Student: The target is a bacterial YbaB/EbfC family DNA-binding protein: MFDKLKKLKQLKQIRDSVGGEKVEVLDQGVKVIINGQMQIQEIKLNSELSTEDQERILKDLINRAMSQIQMKIASKVSGMTGFGM

The starting antibody Fv, numbered sequentially along its heavy chain (HC) and light chain (LC), is: VH: QVQLQESGPGLVKPSETLSLTCTVSGGSVKYDYWNWIRQPPGKGLEWIGYVYGSDSTNYNPSLKSRVSVSVDTSKNQFSLNLGSVTAADTAVYYCARAPGIVIYSDDSYSSQTAAYWGQGTLVTVSS VL: QSALTQPASVSGSPGQSITISCTGTSSDIGRYGLVSWYQQHPGKAPKLMIYDVSNRPSGVSNRFSGSKSGNTASLTISGLQAEDEADYYCSSTDSGSDIVFGGGTKLTVL

Backbone model:
């Protein structure tokens, strides 16, 4: 049964095709960059903020970036399979 | 949290320069996008321009020839200058802070969500 | 600069659902995809209700929801209440960096 190998090849092609996609989010000097392979590329902190504020902002930025990169991937994958809406 | 307050003259004569200042507390003007947005009485919102990182500006093309936005980091303020005003520039002027998102791809673009607004100040252009 | 198109007014009865549309082009909503919605009561600054098409800021009721299809974004308010009576503006990015607003929609609760 090689149906799983065909699916793995398709998943790898999708992953490679989205690797150039990036989302950068920033708020109050805190920055997060996430790519289409769901890897955090960069975190920049702002030492002028309290630790509590940095933690809260960083959590919000990571969640926002994850949401947006997932939406971008879904849109790109839909185009690759011939599904538009 | 972050608070913004507009200040400046409420009355400006035609052909003069409209100058406003936004004072920021609970955050620093050297980070993020700092916007000016206006609303003529009874009308909709119009984006004027922003400054990012103290010195990177972008302006509404319809106003670009008359507008500048600047930052004073020592006072934690950013300012609007709109030259050669007419009665059409009568509006409530808002300053706003927008966290940013940038999507990098073949279709790279930015977006700003104005989450923090000042209360607004009415500027009337009248002789 | 192109503006986003909104109906001038919409109305609904308490408890009903209403939808406000925001129509742009393939160069703003249709391409860049990120839409925000603002509520403005008379004499007050706009308040952010929806960002990134469908996300609610902390403190915004789940009666407010957002969606997008093609070049059109929609704000839906369920369980309509008297305090929802306000002006509503959509916003998006034009030309990759310029901010544009819709013309605004007056919501009346009857």
């Amino acid at each position: 049964m090689f149906d799983k190998l065909k699916k793995l090849k398709q998943l790898k092609q999708i992953r490679d095709s989205v690797g150039g996609e990036k989302v950068e989010v920033l708020d109050q000097g805190v920055k997060v960059i996430i790519n289409g392979q769901m890897q955090i590329q960069e975190i920049k902190l702002n030492s002028e903020l309290s630790t509590e504020d940095q933690e809260r902002i960083l959590k919000d930025l990571i969640n926002r970036a994850m949401s947006q990169i997932q939406m971008k991937i879904a849109s790109k994958v839909s185009g690759m399979t011939g599904f538009g809406m | 949290q972050v608070q913004l307050q507009e200040s400046g003259p409420g009355l400006v004569k035609p052909s003069e320069t409209l100058s406003l200042t936004c004072t920021v507390s609970g955050g620093s003007v050297k980070y993020d996008y700092w916007n000016w947005i206006r609303q003529p009485p009874g009308k909709g919102l119009e984006w004027i321009g922003y400054v990012y990182g103290s010195d990177s500006t972008n302006y509404n093309p319809s106003l670009k020839s008359r507008v500048s936005v600047s930052v004073d980091t020592s006072k934690n303020q950013f300012s609007l200058n709109l030259g050669s005003v007419t009665a059409a520039d009568t509006a409530v002027y808002y300053c706003a802070r927008a966290p940013g998102i940038v999507i990098y791809s073949d279709d790279s673009y930015s977006s700003q969500t104005a989450a923090y607004w000042g209360q607004g100040t009415l500027v009337t252009v009248s002789s | 600069q192109s503006a986003l198109t909104q109906p001038a007014s919409v109305s609904g009865s308490p408890g009903q659902s209403i939808t406000i549309s925001c129509t742009g082009t393939s160069s703003d909503i249709g391409r860049y995809g990120l839409v925000s919605w603002y509520q403005q009561h008379p004499g007050k600054a706009p308040k952010l209700m929806i960002y990134d098409v469908s996300n609610r800021p902390s403190g915004v009721s789940n009666r407010f929801s957002g969606s997008k299809s093609g070049n059109t974004a929609s704000l839906t308010i369920s369980g309509l209440q008297a305090e929802d009576e306000a002006d509503y503006y959509c916003s998006s990015t034009d030309s990759g960096s310029d901010i544009v607003f819709g013309g605004g929609t007056k919501l009346t609760v009857l």

Tutor: Every structure and outcome we discuss is a model's prediction, unverified by measurement.

Student: Tell me whether the design with HC p.Tyr31Phe, p.Tyr52Leu and p.Gly100Ile gains or loses affinity.

Tutor: It is predicted to lose affinity. Originally, HC Tyr31 rests against target Gln28, Gly29 and Asn46, while HC Tyr52 grazes target Leu26 and HC Gly100 pairs with its backbone. The mutant cannot be placed reliably, so the cause is unclear.

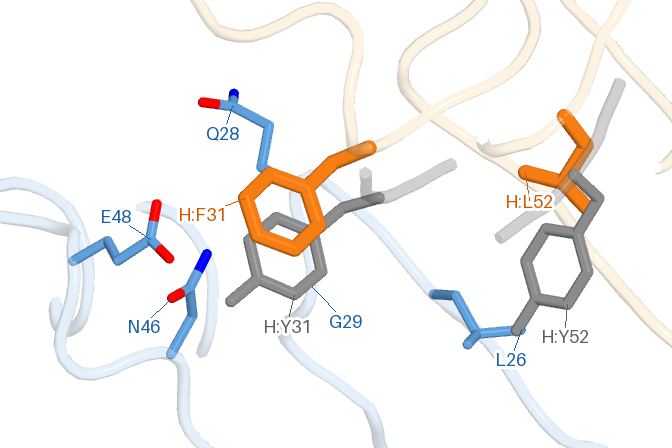
HC p.Tyr31Phe and p.Tyr52Leu near target Leu26, Gln28 and Asn46, with old side chains gray, new ones orange and target residues blue. Each close-up shows one of several predicted models, with close polar atoms joined by dashes; the discussion ignores those that don't recur across predictions.

Student: How would HC p.Asp32Tyr and p.Tyr52Phe with LC p.Tyr51Glu change the interaction?

Tutor: They are expected to weaken it greatly. HC Asp32 hydrogen-bonds to the backbone of target Gln28, and LC Tyr51 lies against target Arg64. Disturbing these may matter more than altering the faint contact of HC Tyr52, but no dependable structure shows the replacements.

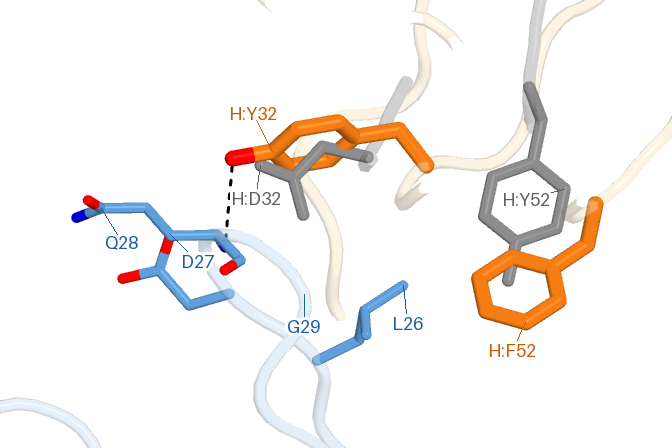
HC p.Asp32Tyr and p.Tyr52Phe beside target Leu26, Asp27 and Gln28.

Student: Up, down or flat: how do HC p.Asp32Leu and p.Tyr33Arg affect binding?

Tutor: Down, in the prediction. Leucine removes a negative charge close to target Asp27, which sounds helpful, but its side chain cannot hydrogen-bond. HC Tyr33 has no lasting contact to lose, and the new contacts are uncertain.

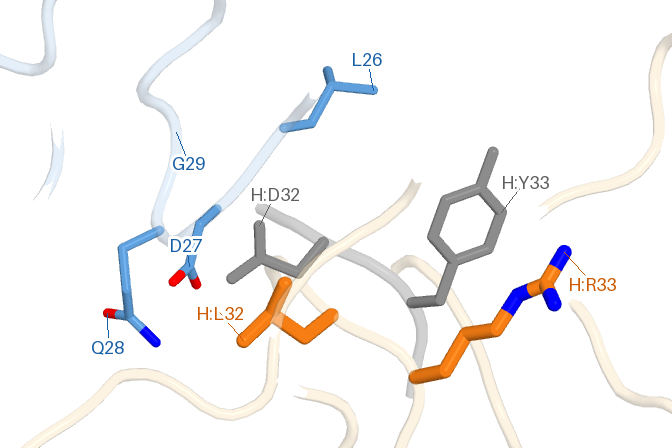
HC p.Asp32Leu and p.Tyr33Arg near target Asp27 and Gln28.

Student: Predict the direction in which HC p.Asp32Phe, p.Ile101Gln and p.Tyr104His shift affinity.

Tutor: Downward; predicted affinity drops. HC Ile101 nestles against target Val23, Val25 and Gln68, a partly hydrophobic patch that may suit glutamine poorly. However, HC Asp32 and Tyr104 also touch the target, and without a trustworthy complex no single mutation takes the blame.

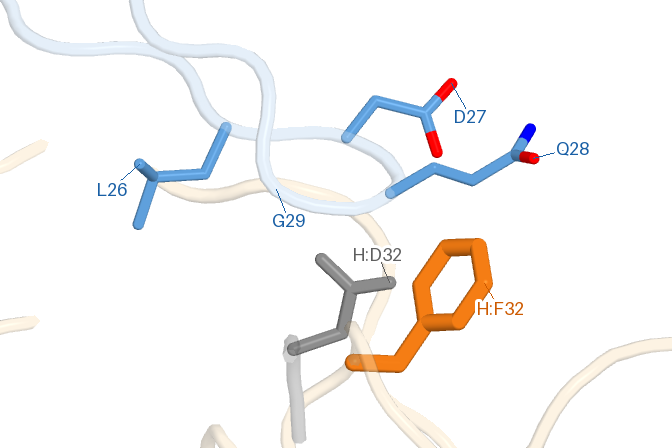
HC p.Asp32Phe beside target Asp27 and Gln28.

Student: Does HC p.Thr113Glu with LC p.Leu34Asn and p.Asp52Trp leave binding intact?

Tutor: No, it impairs modelled binding, so the start remains the running best. HC Thr113 and LC Leu34 only brush the target, whereas LC Asp52 forms a salt bridge with target Arg64 and a hydrogen bond to Gln68. Tryptophan cannot keep that charge pair, a plausible cost, though the new arrangement is unresolved.

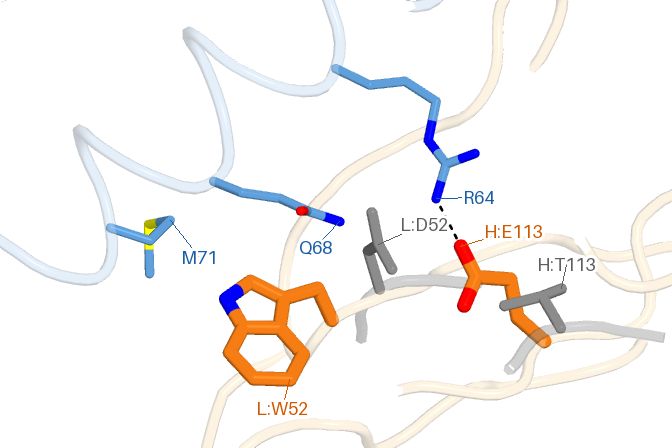
LC p.Asp52Trp and HC p.Thr113Glu near target Arg64, Gln68 and Met71.

Student: Do HC p.Pro99Thr and p.Tyr104His compromise binding relative to the running best?

Tutor: No, they are a predicted improvement, and both carry forward. Threonine sits against target Asp27 as proline does. Histidine retains tyrosine's backbone pairing and packing with target Lys22, plus its hydrogen bond to Glu24. These matching contacts leave the gain unexplained.

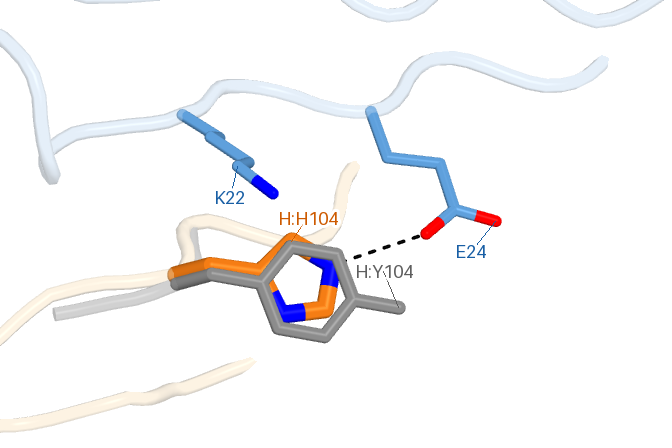
HC p.Tyr104His beside target Lys22 and Glu24.

Student: Does the design with HC p.Gly100Lys, HC p.His104Tyr and LC p.Asp98Asn gain or lose affinity?

Tutor: It gains predicted affinity and becomes the running best. HC Lys100 keeps the backbone bond to target Leu26, and the restored HC Tyr104 adds packing against target Glu24. LC position 98 makes no regular contact either way. Elsewhere, HC Asp32 settles against target Gln28, and LC Asp52 against target Gln68. A snugger fit may help, but the mutations' effects cannot be separated.

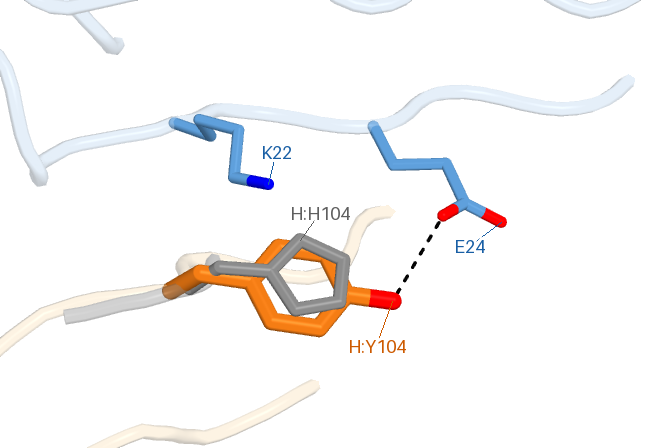
HC p.His104Tyr beside target Lys22 and Glu24.

Student: How would HC p.Tyr31Lys, p.Asp32Glu and p.Thr113Leu change the interaction?

Tutor: They would weaken it sharply, the model predicts. In the running best, HC Tyr31 hydrogen-bonds to target Asn46 and Glu48, HC Asp32 to target Gln28, and HC Thr113 to target Arg64. All those bonds are at risk, although no credible placement emerges to show which survive.

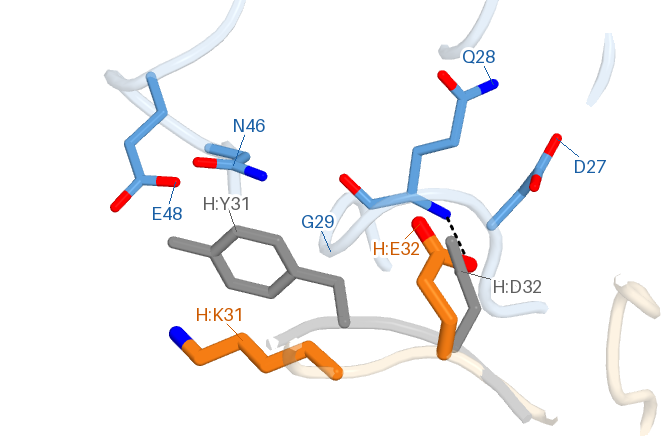
HC p.Asp32Glu and p.Tyr31Lys near target Asp27, Gln28, Asn46 and Glu48.

Student: Up, down or flat for HC p.Lys30Tyr, p.Asp32Leu and p.Val102His?

Tutor: Far down, as computed. The salt bridge from HC Lys30 to target Glu48 disappears, HC Leu32 touches target Gln28 without a hydrogen bond, and neighbouring HC Tyr31 loses its bonds to target Asn46 and Glu48. HC His102 keeps the backbone pairing with target Glu24 and adds packing, so the broken polar network seems the likelier cause.

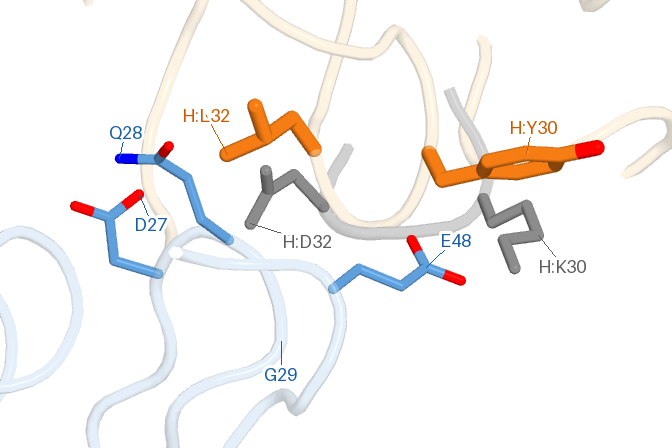
HC p.Asp32Leu and p.Lys30Tyr near target Asp27, Gln28 and Glu48.

Student: Which way do LC p.Leu34Ile, p.Tyr51Phe and p.Asp52Leu shift affinity?

Tutor: Steeply downward, by prediction. LC Phe51 still lies against target Arg64, but that arginine loses its salt bridge to LC Asp52 and its hydrogen bond to HC Thr113. LC Ile34 also lacks leucine's contact with target Gln68. New contacts at target Gln28 and Met71 apparently cannot compensate.

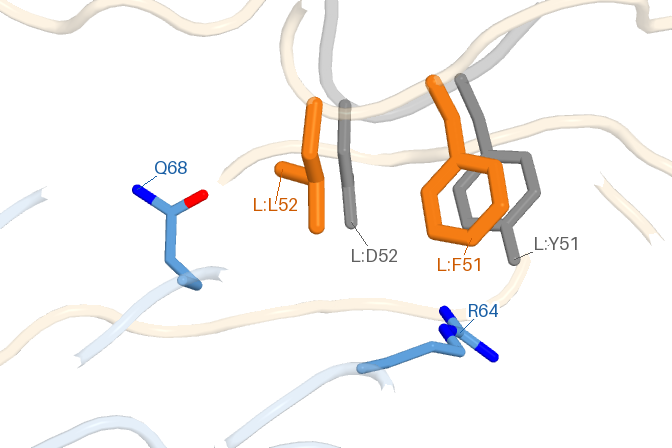
LC p.Asp52Leu and p.Tyr51Phe beside target Arg64 and Gln68.

Student: Do HC p.Asp32Ser, HC p.Ser56Asn and LC p.Thr93Asp leave binding intact?

Tutor: No, they impair predicted binding. HC Ser32 merely skims target Asp27 and Gln28, giving up aspartate's hydrogen bond, while the other two positions make no sustained contact. HC Tyr31 gains a backbone bond with target Gln28 but loses its bond to Asn46, and HC Thr99 loses one to target Arg64. Which change matters is unclear.

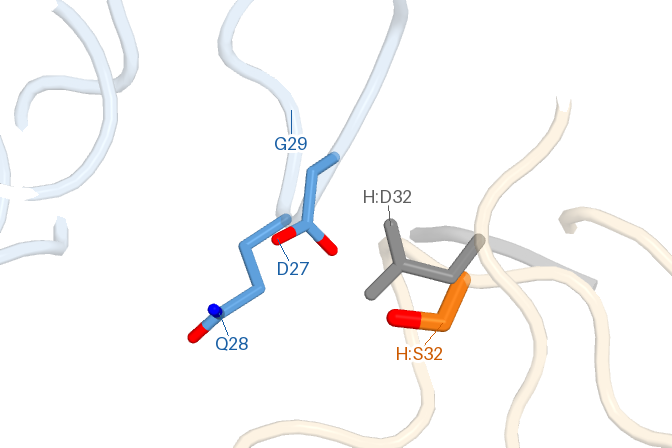
HC p.Asp32Ser near target Asp27, Gln28 and Gly29.

Student: Does HC p.Val102Trp with LC p.Asp52Gln and p.Asn55Leu compromise binding?

Tutor: Yes, modelled binding suffers badly. HC Trp102 adds packing against target Glu24, and LC Leu55 against target Ser67. But LC Gln52 offers target Arg64 only a hydrogen bond in place of the salt bridge, and the arginine also loses contact with HC Ile101 and its bond to HC Thr113. This suggests it needs a negative partner.

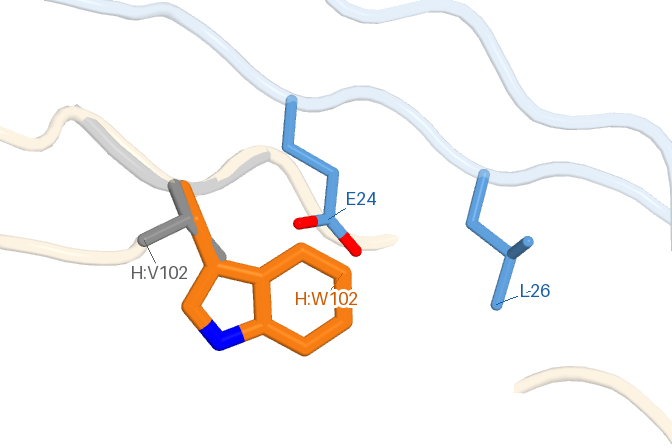
HC p.Val102Trp beside target Glu24 and Leu26.

Student: Tell me whether the design with HC p.Val102Ile, HC p.Ser108Thr and LC p.Gly33Asn gains or loses affinity.

Tutor: It gains a great deal of predicted affinity, and all three mutations enter the running best. HC Ile102 keeps the backbone bond with target Glu24 and now leans on that residue. LC Asn33, unlike glycine, makes a backbone hydrogen bond to target Gln68 and touches Met71. HC position 108 stays out of steady contact. The additions plausibly outweigh contacts lost at target Lys72, though no mutation is tested alone.

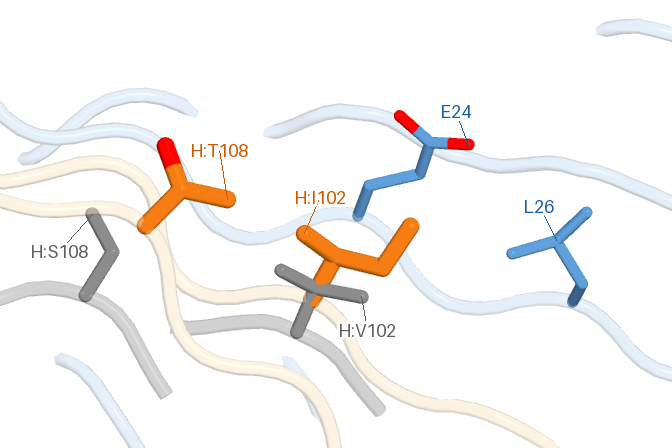
HC p.Val102Ile and p.Ser108Thr, shown with target Glu24 and Leu26.

Student: How would HC p.Asp32Leu, HC p.Ile101Val and LC p.Asn33Leu change the interaction?

Tutor: They are predicted to weaken it severely. HC Ile101 spans target Val23, Val25, Arg64 and Gln68, and valine may underfill that space. Both leucines also replace polar residues involved in hydrogen bonds. The mutant's position is too uncertain to test either idea.

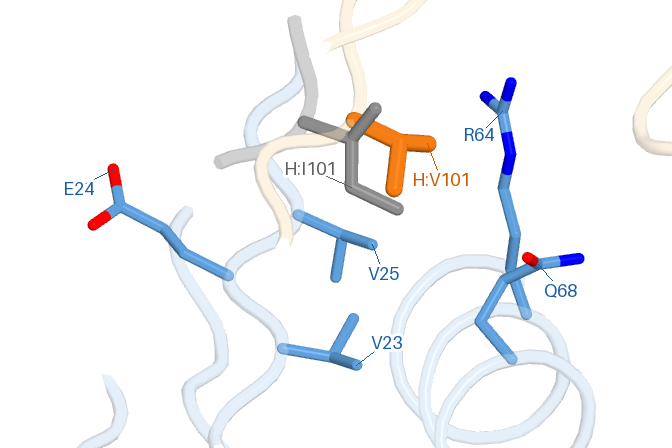
HC p.Ile101Val among target Val23, Val25, Arg64 and Gln68.

Student: Up, down or flat: how do HC p.Asp32Ser and LC p.Asn55Ser affect binding?

Tutor: About flat in the prediction, so the running best stays. HC Ser32 gives up the hydrogen bond to target Gln28 but removes the like charge beside Asp27, and HC Tyr31 trades its bond to target Asn46 for backbone bonds with Gln28 and Gly29. These may cancel. The LC mutation loses only a glancing touch on target Ser67.

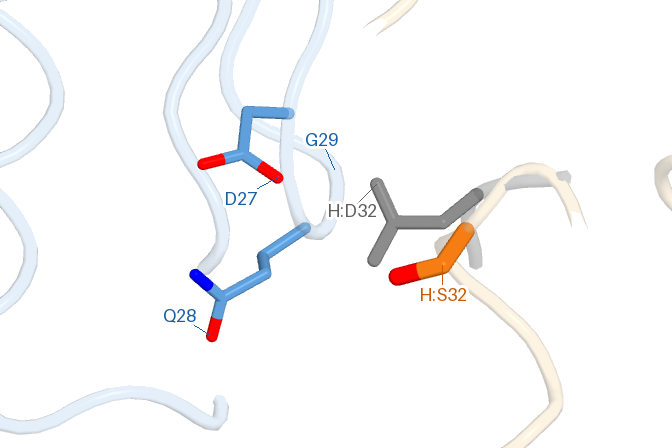
HC p.Asp32Ser beside target Asp27, Gln28 and Gly29.

Student: Predict how HC p.Lys100Arg with LC p.Asn33Ser and p.Tyr51Trp shifts affinity.

Tutor: Downward; computed affinity falls. HC Arg100 keeps the backbone bond to target Leu26 and adds packing, and LC Trp51 still meets target Arg64. LC Ser33, however, lacks asparagine's contacts with target Gln68 and Met71, making it a reasonable but unproven suspect.

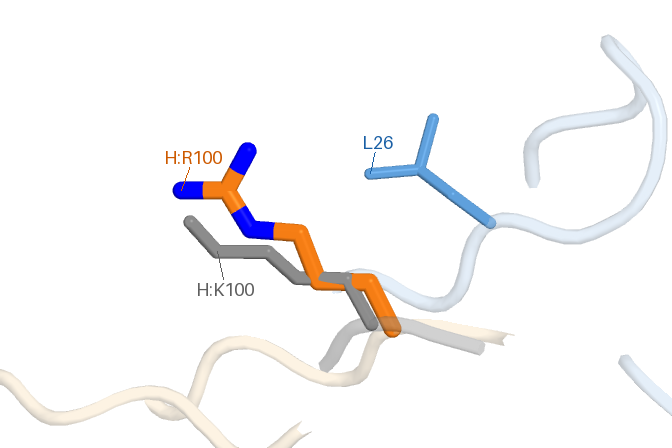
HC p.Lys100Arg beside target Leu26.

Student: Do HC p.Asp32Ser, HC p.Ala114Leu and LC p.Thr93Asp leave binding intact?

Tutor: Yes, predicted binding is essentially untouched, and they are not kept. With serine, HC Tyr31 again pairs with the backbone of target Gln28 and Gly29, while the other two positions stay unengaged. Two of these mutations also appear in the weaker design containing HC p.Ser56Asn, so that loss may reflect its third mutation or the different background.

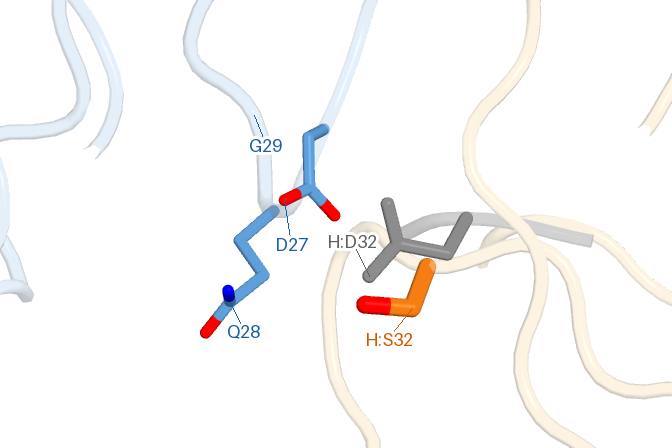
HC p.Asp32Ser with target Asp27, Gln28 and Gly29.

Student: Do HC p.Asp32Ser, HC p.Tyr109Phe and LC p.Ile29Val compromise binding?

Tutor: No, they are expected to roughly match the running best, which stands. Only the serine touches the target, lightly, and HC Tyr31 makes the same trade. HC Arg97 swaps its salt bridge with target Asp27 for a hydrogen bond to Gln28, suggesting this loop accepts alternative polar arrangements.

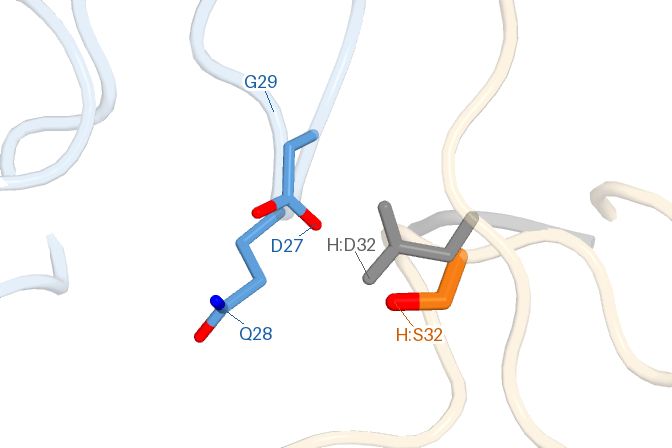
HC p.Asp32Ser facing target Asp27, Gln28 and Gly29.

Student: Which design is best overall?

Tutor: The one carrying HC p.Pro99Thr, p.Gly100Lys, p.Val102Ile and p.Ser108Thr with LC p.Gly33Asn and p.Asp98Asn. Its interface is confidently modelled, and its predicted binding is far better than the start's: VH: QVQLQESGPGLVKPSETLSLTCTVSGGSVKYDYWNWIRQPPGKGLEWIGYVYGSDSTNYNPSLKSRVSVSVDTSKNQFSLNLGSVTAADTAVYYCARATKIIIYSDDTYSSQTAAYWGQGTLVTVSS VL: QSALTQPASVSGSPGQSITISCTGTSSDIGRYNLVSWYQQHPGKAPKLMIYDVSNRPSGVSNRFSGSKSGNTASLTISGLQAEDEADYYCSSTDSGSNIVFGGGTKLTVL

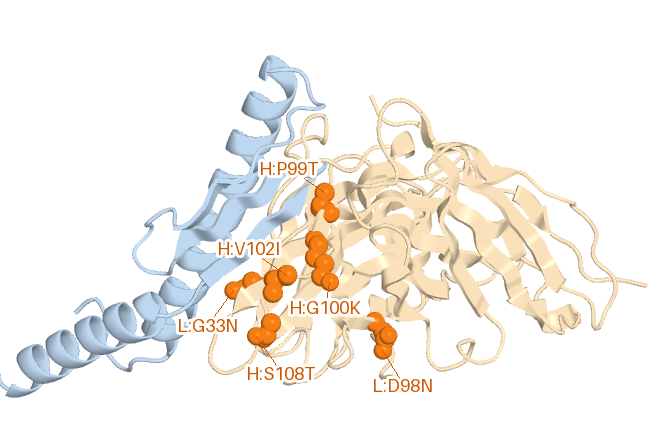
The whole final complex, with the target pale blue, the binder pale orange and side chains that differ from the start as orange spheres.

Student: What does this target want from a binder?

Tutor: The predictions favor a CDR-H3 loop that pairs with the target's strand, joining the backbones of HC positions 100, 102 and 104 to target Leu26, Glu24 and Lys22. Those bonds survive several side-chain changes. The preferred packing uses HC Ile101 on target Val23 and Val25, with HC Ile102 and aromatic Tyr104 along the strand.

On the helix, they favor surrounding target Arg64 with negative LC Asp52, aromatic LC Tyr51 and hydrogen-bonding HC Thr99 and Thr113, while LC Asn33 reaches target Gln68 and Met71. At the loops, they favor positive HC Lys30 and Arg97 opposite target Glu48 and Asp27, HC Tyr31 for packing and hydrogen bonds, and a small polar residue, aspartate or serine, at HC position 32.

They disfavor larger or hydrophobic residues at HC position 32, an uncharged LC position 52, and replacing HC Ile101 or LC Asn33, although each lesson comes from combined mutations. Above all, they argue against trading a network of polar contacts for extra packing.